# Exploring side-chain replacements in a minibinder for an Asp23 family protein

The target is an Asp23 family protein (cell envelope-related function) from Streptosporangiaceae, or possibly one domain of it.

Target sequence: MTPAGSNPETAAGTDTGPDLGAGVIAERVRGCPGVAKLSGGPFGTVATYLPGDRLTGVSVDERAVEIAIVATLDRPLPEIADEVRRAVADLVGERRVNVRIDDIMERS

Starting minibinder sequence: MKKIRHKLIFTMEVKSPEEAKEKLKLLIKYGGEYAEEIKKKREEFYELAKKEKVPTFTFEKEEENEN

Modelled complex:
């Protein structure tokens, strides 16, 4: 439909638009120390469809954001979830941030 | 000040009773404030795993403000 690069770049990291926010959310989640990687959940259902791509591990709704991860075992899992939530707080506003831990990887 | 209820969801596929036991041990060890609740539901976790279902724990944390 619209060609890539048609200059709607303004959504980069400032607005809470559903689809545009998912990419930035995923990037920030990947930067969290307790996150080994994003996951689609046991049934692959946590994902956002982007133009020309599929973003695994983030699903954005008007009431909630769901983030699915594989966690590392270097600290309590609720702390990892809280860090993820804080890392995206400015992007999600007052929406709930539900963190799903699908698997746990290796050592710290 | 708003009340926001975040969910923390543990959804772990286990292939065997041994794996279920190991994952429960890890969930309890690293469960933080939820460890006691997970301990109370150990038998439920095992029963779900025996039925070849994906055991899922869901916890809610209410947050009143963001800092």
């Amino acid at each position: 439909m619209t060609p890539a690069g048609s200059n709607p770049e303004t959504a980069a990291g400032t607005d809470t638009g559903p689809d545009l926010g998912a990419g930035v959310i995923a990037e920030r989640v990947r930067g969290c120390p307790g996150v080994a990687k994003l996951s689609g959940g046991p049934f692959g259902t946590v994902a956002t469809y982007l133009p020309g791509d599929r973003l695994t591990g983030v699903s954005v709704d008007e009431r909630a954001v769901e983030i699915a991860i594989v966690a590392t075992l270097d600290r309590p899992l609720p702390e990892i979830a809280d860090e993820v939530r804080r890392a995206v707080a400015d992007l999600v506003g007052e929406r709930r941030v539900n963190v799903r831990i699908d698997d746990i990887m290796e050592r710290s | 000040m708003k009340k926001i209820r975040h969910k923390l969801i543990f959804t772990m596929e286990v292939k065997s009773p041994e794996e279920a036991k190991e994952k429960l041990k890890l969930l309890i060890k690293y469960g933080g404030e939820y460890a006691e609740e997970i301990k109370k539901k150990r038998e439920e976790f095992y029963e779900l795993a025996k039925k070849e279902k994906v055991p899922t724990f869901t916890f809610e944390k209410e947050e009143e403000n963001e800092n």

Every structure and every effect on binding described here is predicted by computation rather than measured.

## 1. What does K7→R/L8→Q/E33→Q/Y34→Q do to the starting binder?

This candidate is predicted to be neutral, so the starting design remains the parent, the best design so far. Binder R7 keeps the backbone pairing with target V99 but nears the like charge of target R96. Binder Q8 trades packing on target V99 for contact with A81 and hydrogen bonds to D82 and the P78 backbone. Binder Q34 still touches target P78, and position 33 makes no steady contact. Gains and losses may cancel.

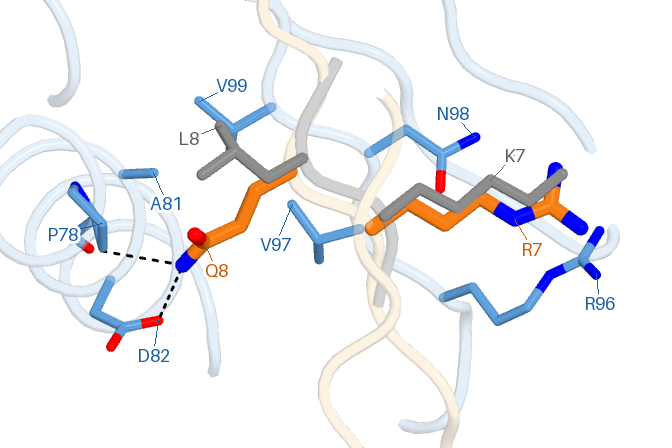
K7→R/L8→Q, with old side chains in gray, new ones in orange, and target residues including P78, D82, R96 and V99 in blue. Only one of the repeated predictions is pictured each time, with dashes for its possible hydrogen bonds; some don't hold up in repeat predictions, and the text doesn't count them.

## 2. How does I4→L/I9→M/F10→L/K23→E fare?

It is predicted to be strongly deleterious. In the parent, I4, I9 and F10 rest against target E94, R96, R100, L77 and I101, while binder K23 forms a salt bridge with target D103. The candidate cannot be placed reliably on the target, so repulsion between its E23 and that aspartate is only a possible cause.

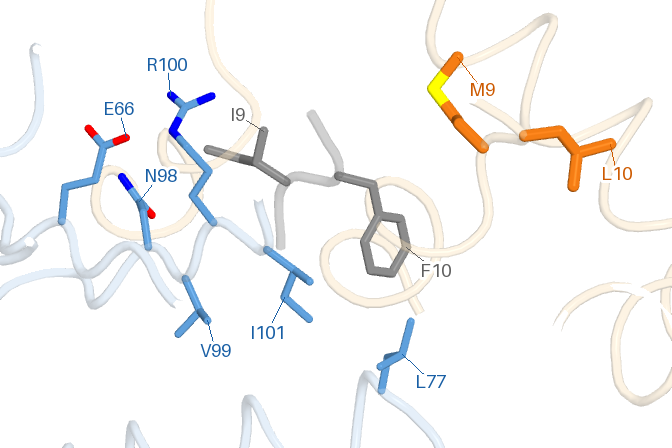
I9→M/F10→L laid onto the parent's pose, near target L77, V99, R100 and I101.

## 3. What follows from H6→R/T11→Y/K61→R/E63→W?

These replacements are computed to be unfavorable. The parent's H6 hydrogen-bonds to the backbone of target V97, its T11 hydrogen-bonds to target R100, and its E63 pairs with target R85. Its K61 has no steady partner. No dependable bound arrangement emerges for the candidate, leaving it unclear which change matters.

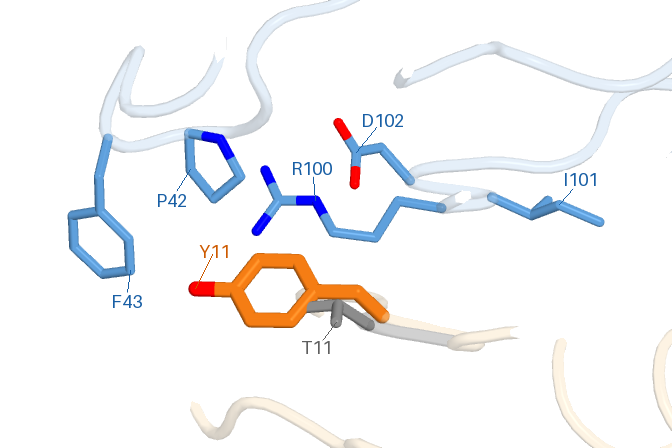
T11→Y beside target P42, F43, R100, I101 and D102.

## 4. How does H6→N/T11→R/M12→I/T58→I compare with the parent?

It is predicted to improve binding and becomes the new parent. Binder M12 touched target I104, whereas I12 lies against target I101, D102 and D103. Its branched side chain suits a strand and may steady the pairing between the proteins. The smaller binder N6 leaves target R96 but keeps the hydrogen bond to V97. Binder R11 packs against target R100 despite their like charges, and I58 makes no steady contact. No replacement can be credited alone.

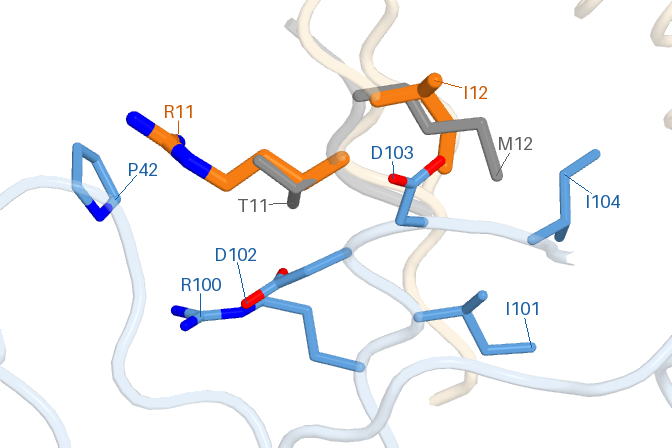
T11→R/M12→I with target P42 and the stretch from R100 to I104.

## 5. What is the effect of K23→Y/Y30→W?

The pair is predicted to be highly damaging. Binder W30 spreads across the target from L73 to L77, touching more of it than tyrosine did. Binder Y23, however, only leans on target I104, losing the lysine's salt bridge to D103 and hydrogen bond to the I104 backbone. Extra aromatic surface apparently does not make up for those polar links.

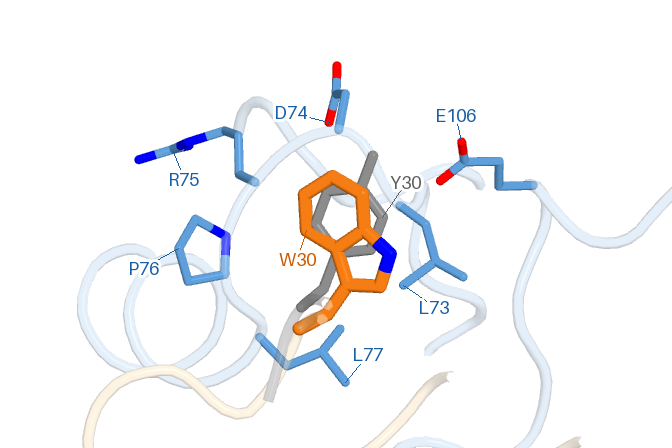
Y30→W against target L73, D74, R75, P76 and L77.

## 6. What happens with R11→A/K25→E?

The change is predicted to be tolerated, without displacing the parent. Binder A11 keeps the backbone hydrogen bond to target I101, and sheds both the packing and the like-charge approach to target R100. Binder position 25 has no steady contact either way. The arginine side chain thus seems dispensable here.

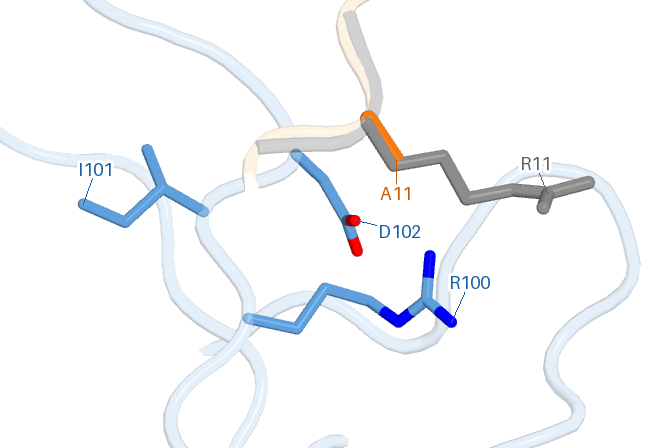
R11→A next to target R100, I101 and D102.

## 7. Where does L26→R/Y34→I lead?

This candidate is predicted to impair binding. Binder R26 keeps the leucine's contacts with target L73 and I104 and adds a salt bridge to E106, while binder I34 still meets target P78. Elsewhere, binder I12 loses target D102 and D103. A charge may sit poorly between two hydrophobic residues, even with a partner nearby.

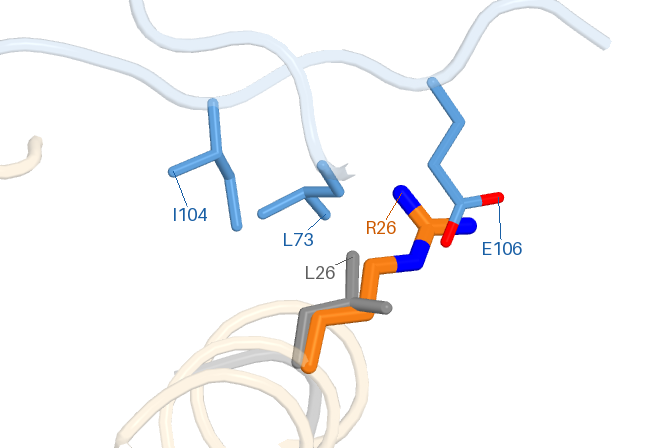
L26→R among target L73, I104 and E106.

## 8. What comes of L8→M/L26→K?

The result is computed to be very unfavorable. Binder M8 gains target L77 but gives up P78 and V99. Binder K26, like the arginine before it, bridges to target E106 while lying against L73 and I104. Either the shifted strand packing or the charge on this nonpolar patch could be responsible.

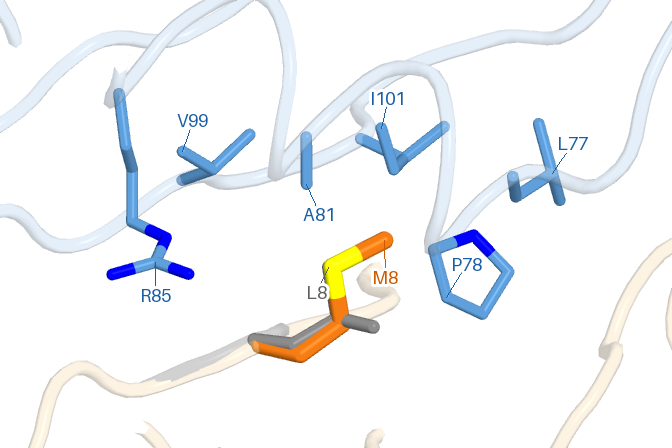
L8→M with target L77, P78, A81, V99 and I101.

## 9. How does the binder respond to M1→G/F10→L?

The pair is predicted to be beneficial, and both replacements pass into the new parent. Binder L10 touches target L77 and I101, just as phenylalanine did, and binder position 1 stays free of steady contacts. Binder Y30 shifts its packing from target L77 to R75. A smaller hydrophobic side chain may fit more easily at position 10, though the contacts do not settle the cause.

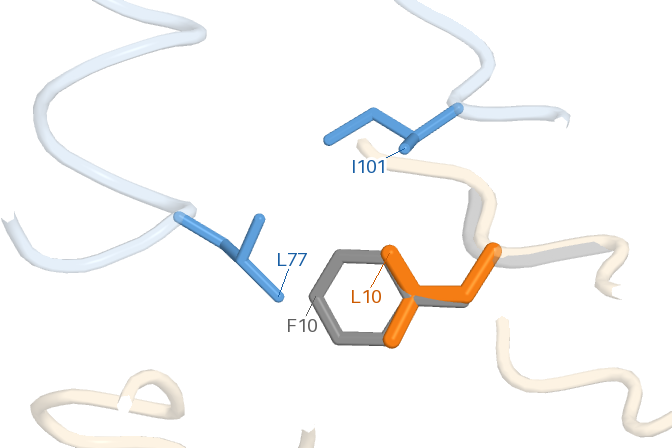
F10→L beside target L77 and I101.

## 10. What does N6→D/I12→M bring?

It is predicted to impair binding severely. Binder D6 keeps the hydrogen bond to target V97 and gains a salt bridge with R96, but leaves R85. Binder M12 slips from target I101 and D102 toward I104. Losing the isoleucine's fit is a plausible cost, although the aspartate may contribute too.

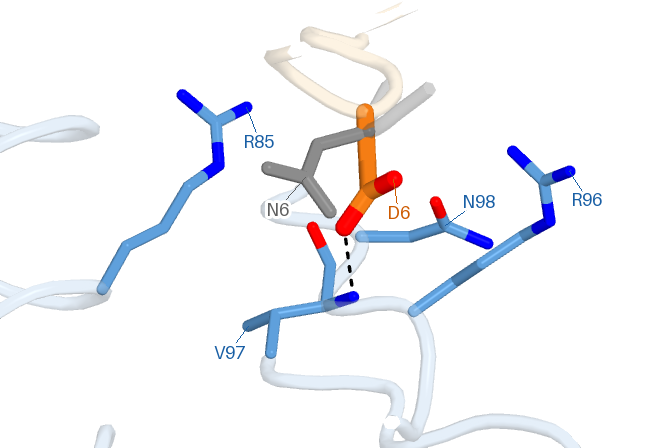
N6→D near target R85, R96, V97 and N98.

## 11. How does N6→H/K7→L/L10→F/N65→E turn out?

This set is computed to be strongly unfavorable. Binder H6 and F10 restore starting residues and their contacts. Binder L7 keeps its backbone bonds to target N98 and V99 but loses the one to R85. Binder E65 approaches the like charge of target E94, and binder E63 loses its salt bridge with target R85. These disturbed polar contacts may add to any cost of the reversions.

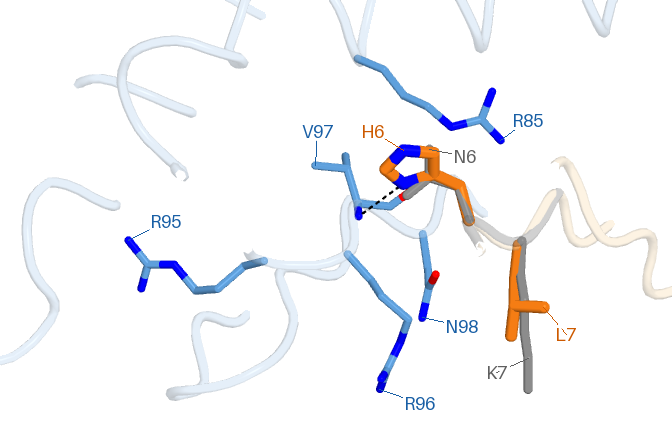
N6→H/K7→L alongside target R85 and R95 through N98.

## 12. What is the outcome of L26→Y/E63→D?

The candidate is predicted to be deleterious. Binder Y26 keeps target L73 and hydrogen-bonds to E106, but no longer covers I104. Binder D63, one carbon shorter than glutamate, loses the salt bridge to target R85, presumably for lack of reach. Either loss could outweigh the new hydrogen bond.

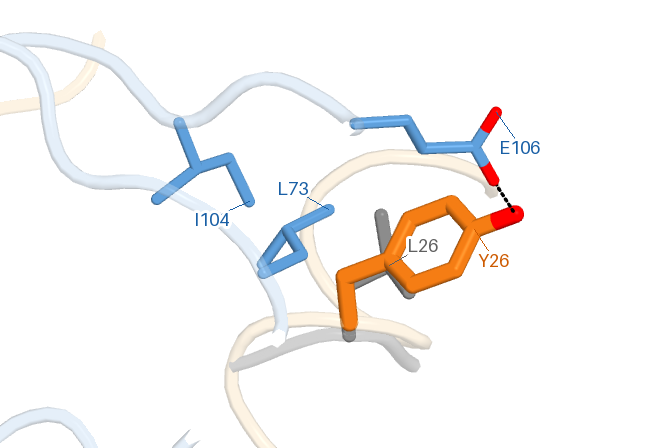
L26→Y with target L73, I104 and E106.

## 13. What results from R11→H/L27→R/Y30→L/Y34→I?

Together they are predicted to be severely damaging. The parent's R11 lies against target P42 and R100. Its helices place L27 on target I104, Y30 on target L73 and R75, and Y34 on target P78. Altering so much helical packing may unseat the binder, but the modelled complex is too uncertain to show new contacts.

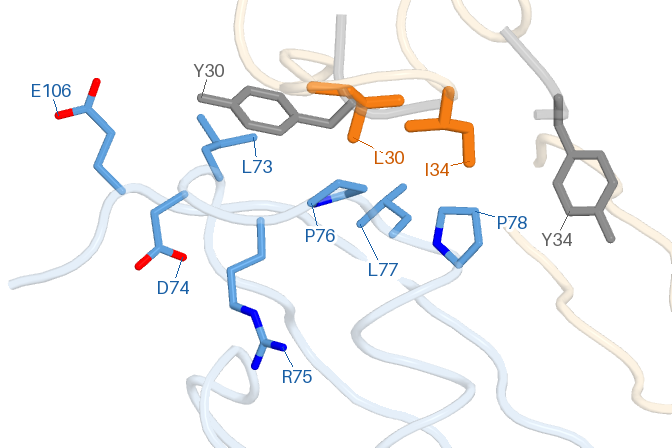
Y30→L/Y34→I by the target segment from L73 to P78.

## 14. How does L26→H/E63→N perform?

It is predicted to impair binding greatly. Binder H26 exchanges packing on target I104 for a hydrogen bond to E106, and binder E22 now sits near that same acidic residue. The uncharged binder N63 loses the bridge to target R85. The same two losses appear in candidate 12, which suggests that at least one of them matters.

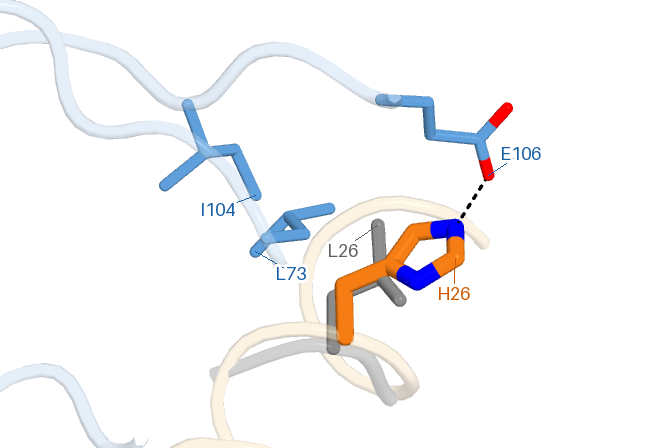
L26→H near target L73, I104 and E106.

## 15. What about R11→M/L27→M?

The two methionines are computed to be highly unfavorable. Binder M11 preserves the contacts with target P42, R100 and I101 while removing a like-charge pairing. Binder M27, though, only grazes target I104, and binder I12 loses its packing on target I101 through D103. Since position 11 accepted alanine in an earlier parent, suspicion falls more on position 27.

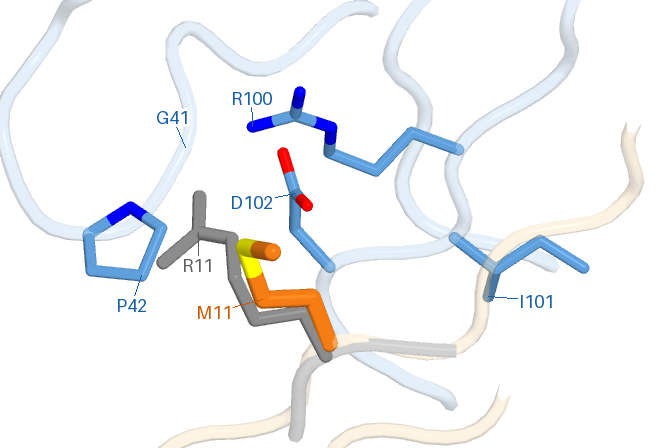
R11→M beside target P42, R100 and I101.

## 16. What does N6→Y/L10→R do?

It is predicted to be strongly deleterious. Tyrosine adds bulk where the parent's N6 fits against target R85 and V97. Arginine brings a charge to where the parent's L10 meets the hydrophobic target L77 and I101. Both are plausible problems, but there is no trustworthy model of the complex to confirm either.

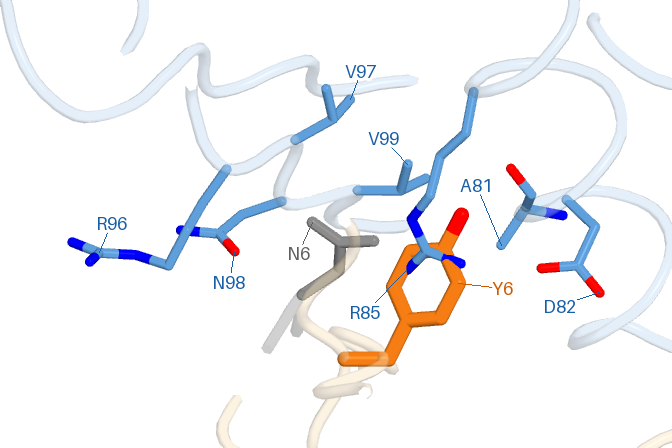
N6→Y laid onto the parent's pose, near target D82, R85, R96 and V97.

## 17. How does K2→N/I12→L/E13→Q/K23→Q affect the design?

This combination is predicted to be very damaging. Two salt bridges disappear, from binder K2 to target E94 and from binder K23 to target D103. Binder L12 shifts from target I101 toward I104, while binder Q13 settles against target P42. The lost charge pairs are a likely cost, perhaps compounded by the shift at position 12.

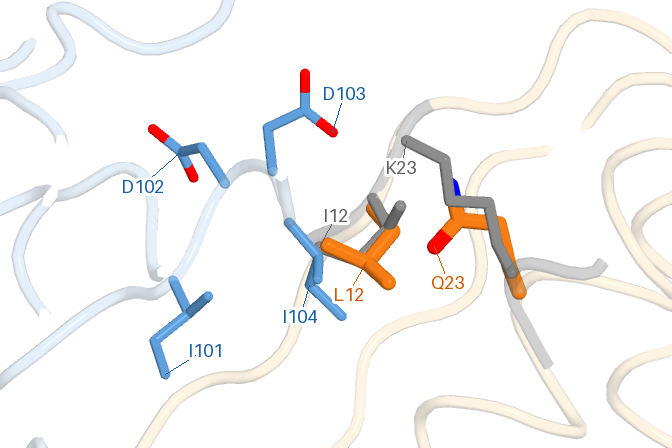
I12→L/K23→Q with target I101, D102, D103 and I104.

## 18. What is predicted for R11→A/I12→F?

The pair is computed to be markedly unfavorable. Binder A11 again keeps only its backbone bond to target I101. Binder F12 retains the isoleucine's partners and adds target I104, but binder K23 and L27 both lose their packing on that residue. As the alanine was tolerated earlier, the ring is the likelier cause, possibly by crowding the helix away.

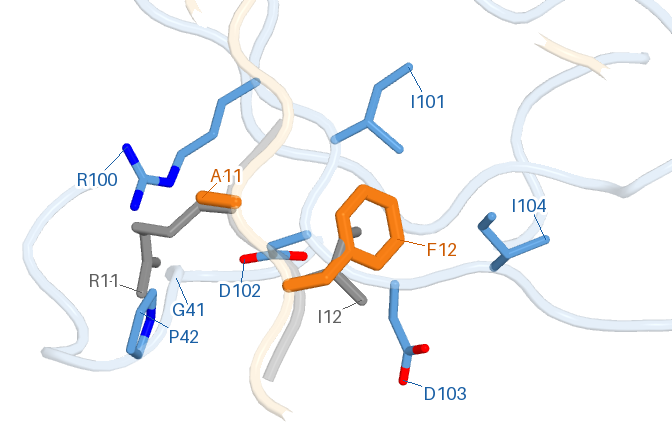
R11→A/I12→F next to target P42 and R100 through I104.

## 19. What happens with K41→M/E62→I?

These replacements are predicted to be advantageous and are carried forward. Neither binder position makes steady contact with the target before or after, although binder L26 gains packing on target E106. The contacts do not really explain the gain, which may arise within the binder's own fold.

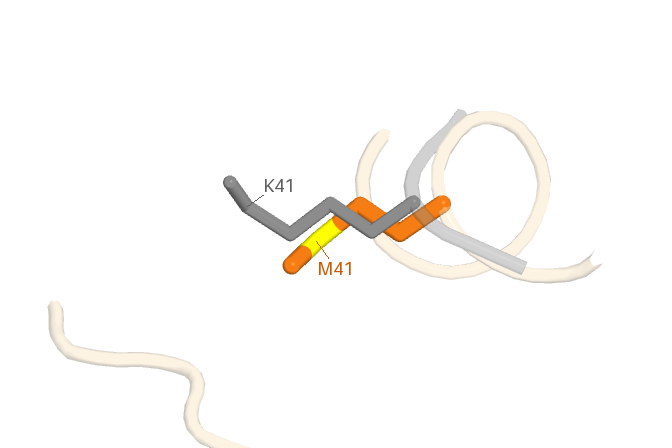
K41→M, with no target residue close enough to be drawn.

## Which design comes out best?

Candidate 19 does, with a confidently modelled interface and a large predicted improvement over the start. It carries M1→G/H6→N/F10→L/T11→R/M12→I/K41→M/T58→I/E62→I, accumulated from candidates 4, 9 and 19.

Final sequence: GKKIRNKLILRIEVKSPEEAKEKLKLLIKYGGEYAEEIKKMREEFYELAKKEKVPTFIFEKIEENEN

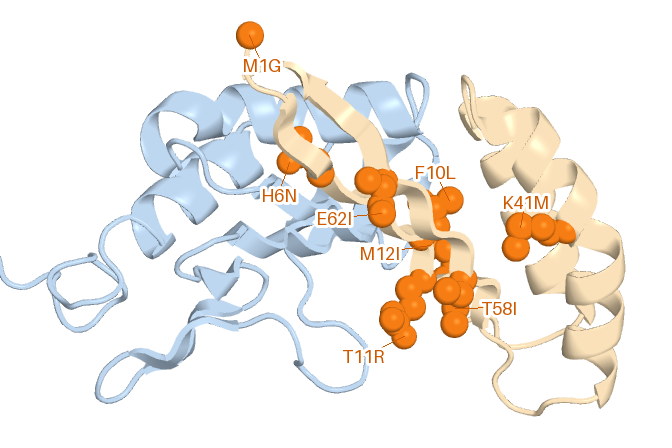
The whole final complex, with the target in pale blue, the binder in pale orange, and side chains that differ from the start as orange spheres.

## What does this target want from a binder?

The predictions favor a binder strand whose backbone, at positions 7, 9 and 11, pairs with target V99 and I101. Along it they favor a small, neutral hydrogen-bonding residue, N6, at target V97, leucines at 8 and 10 near target L77, P78 and I101, and isoleucine at 12. Some variation is accepted, as neutral candidates include glutamine at 8 and alanine at 11.

From the binder's helices, they favor a positive K23 opposite target D103, nonpolar L26 and L27 over the patch formed by target L73 and I104, and Y30 and Y34 along target L73 to P78. Binder K2 and E63 add salt bridges to target E94 and R85.

The predictions argue against giving up those charge pairs, putting methionine, leucine or phenylalanine at binder position 12, or replacing binder L26 with a polar residue that bonds to target E106. Because the replacements come in groups, each preference is an inference. Across these candidates, a new hydrogen bond or salt bridge seldom improves predicted binding when existing packing is lost along the way.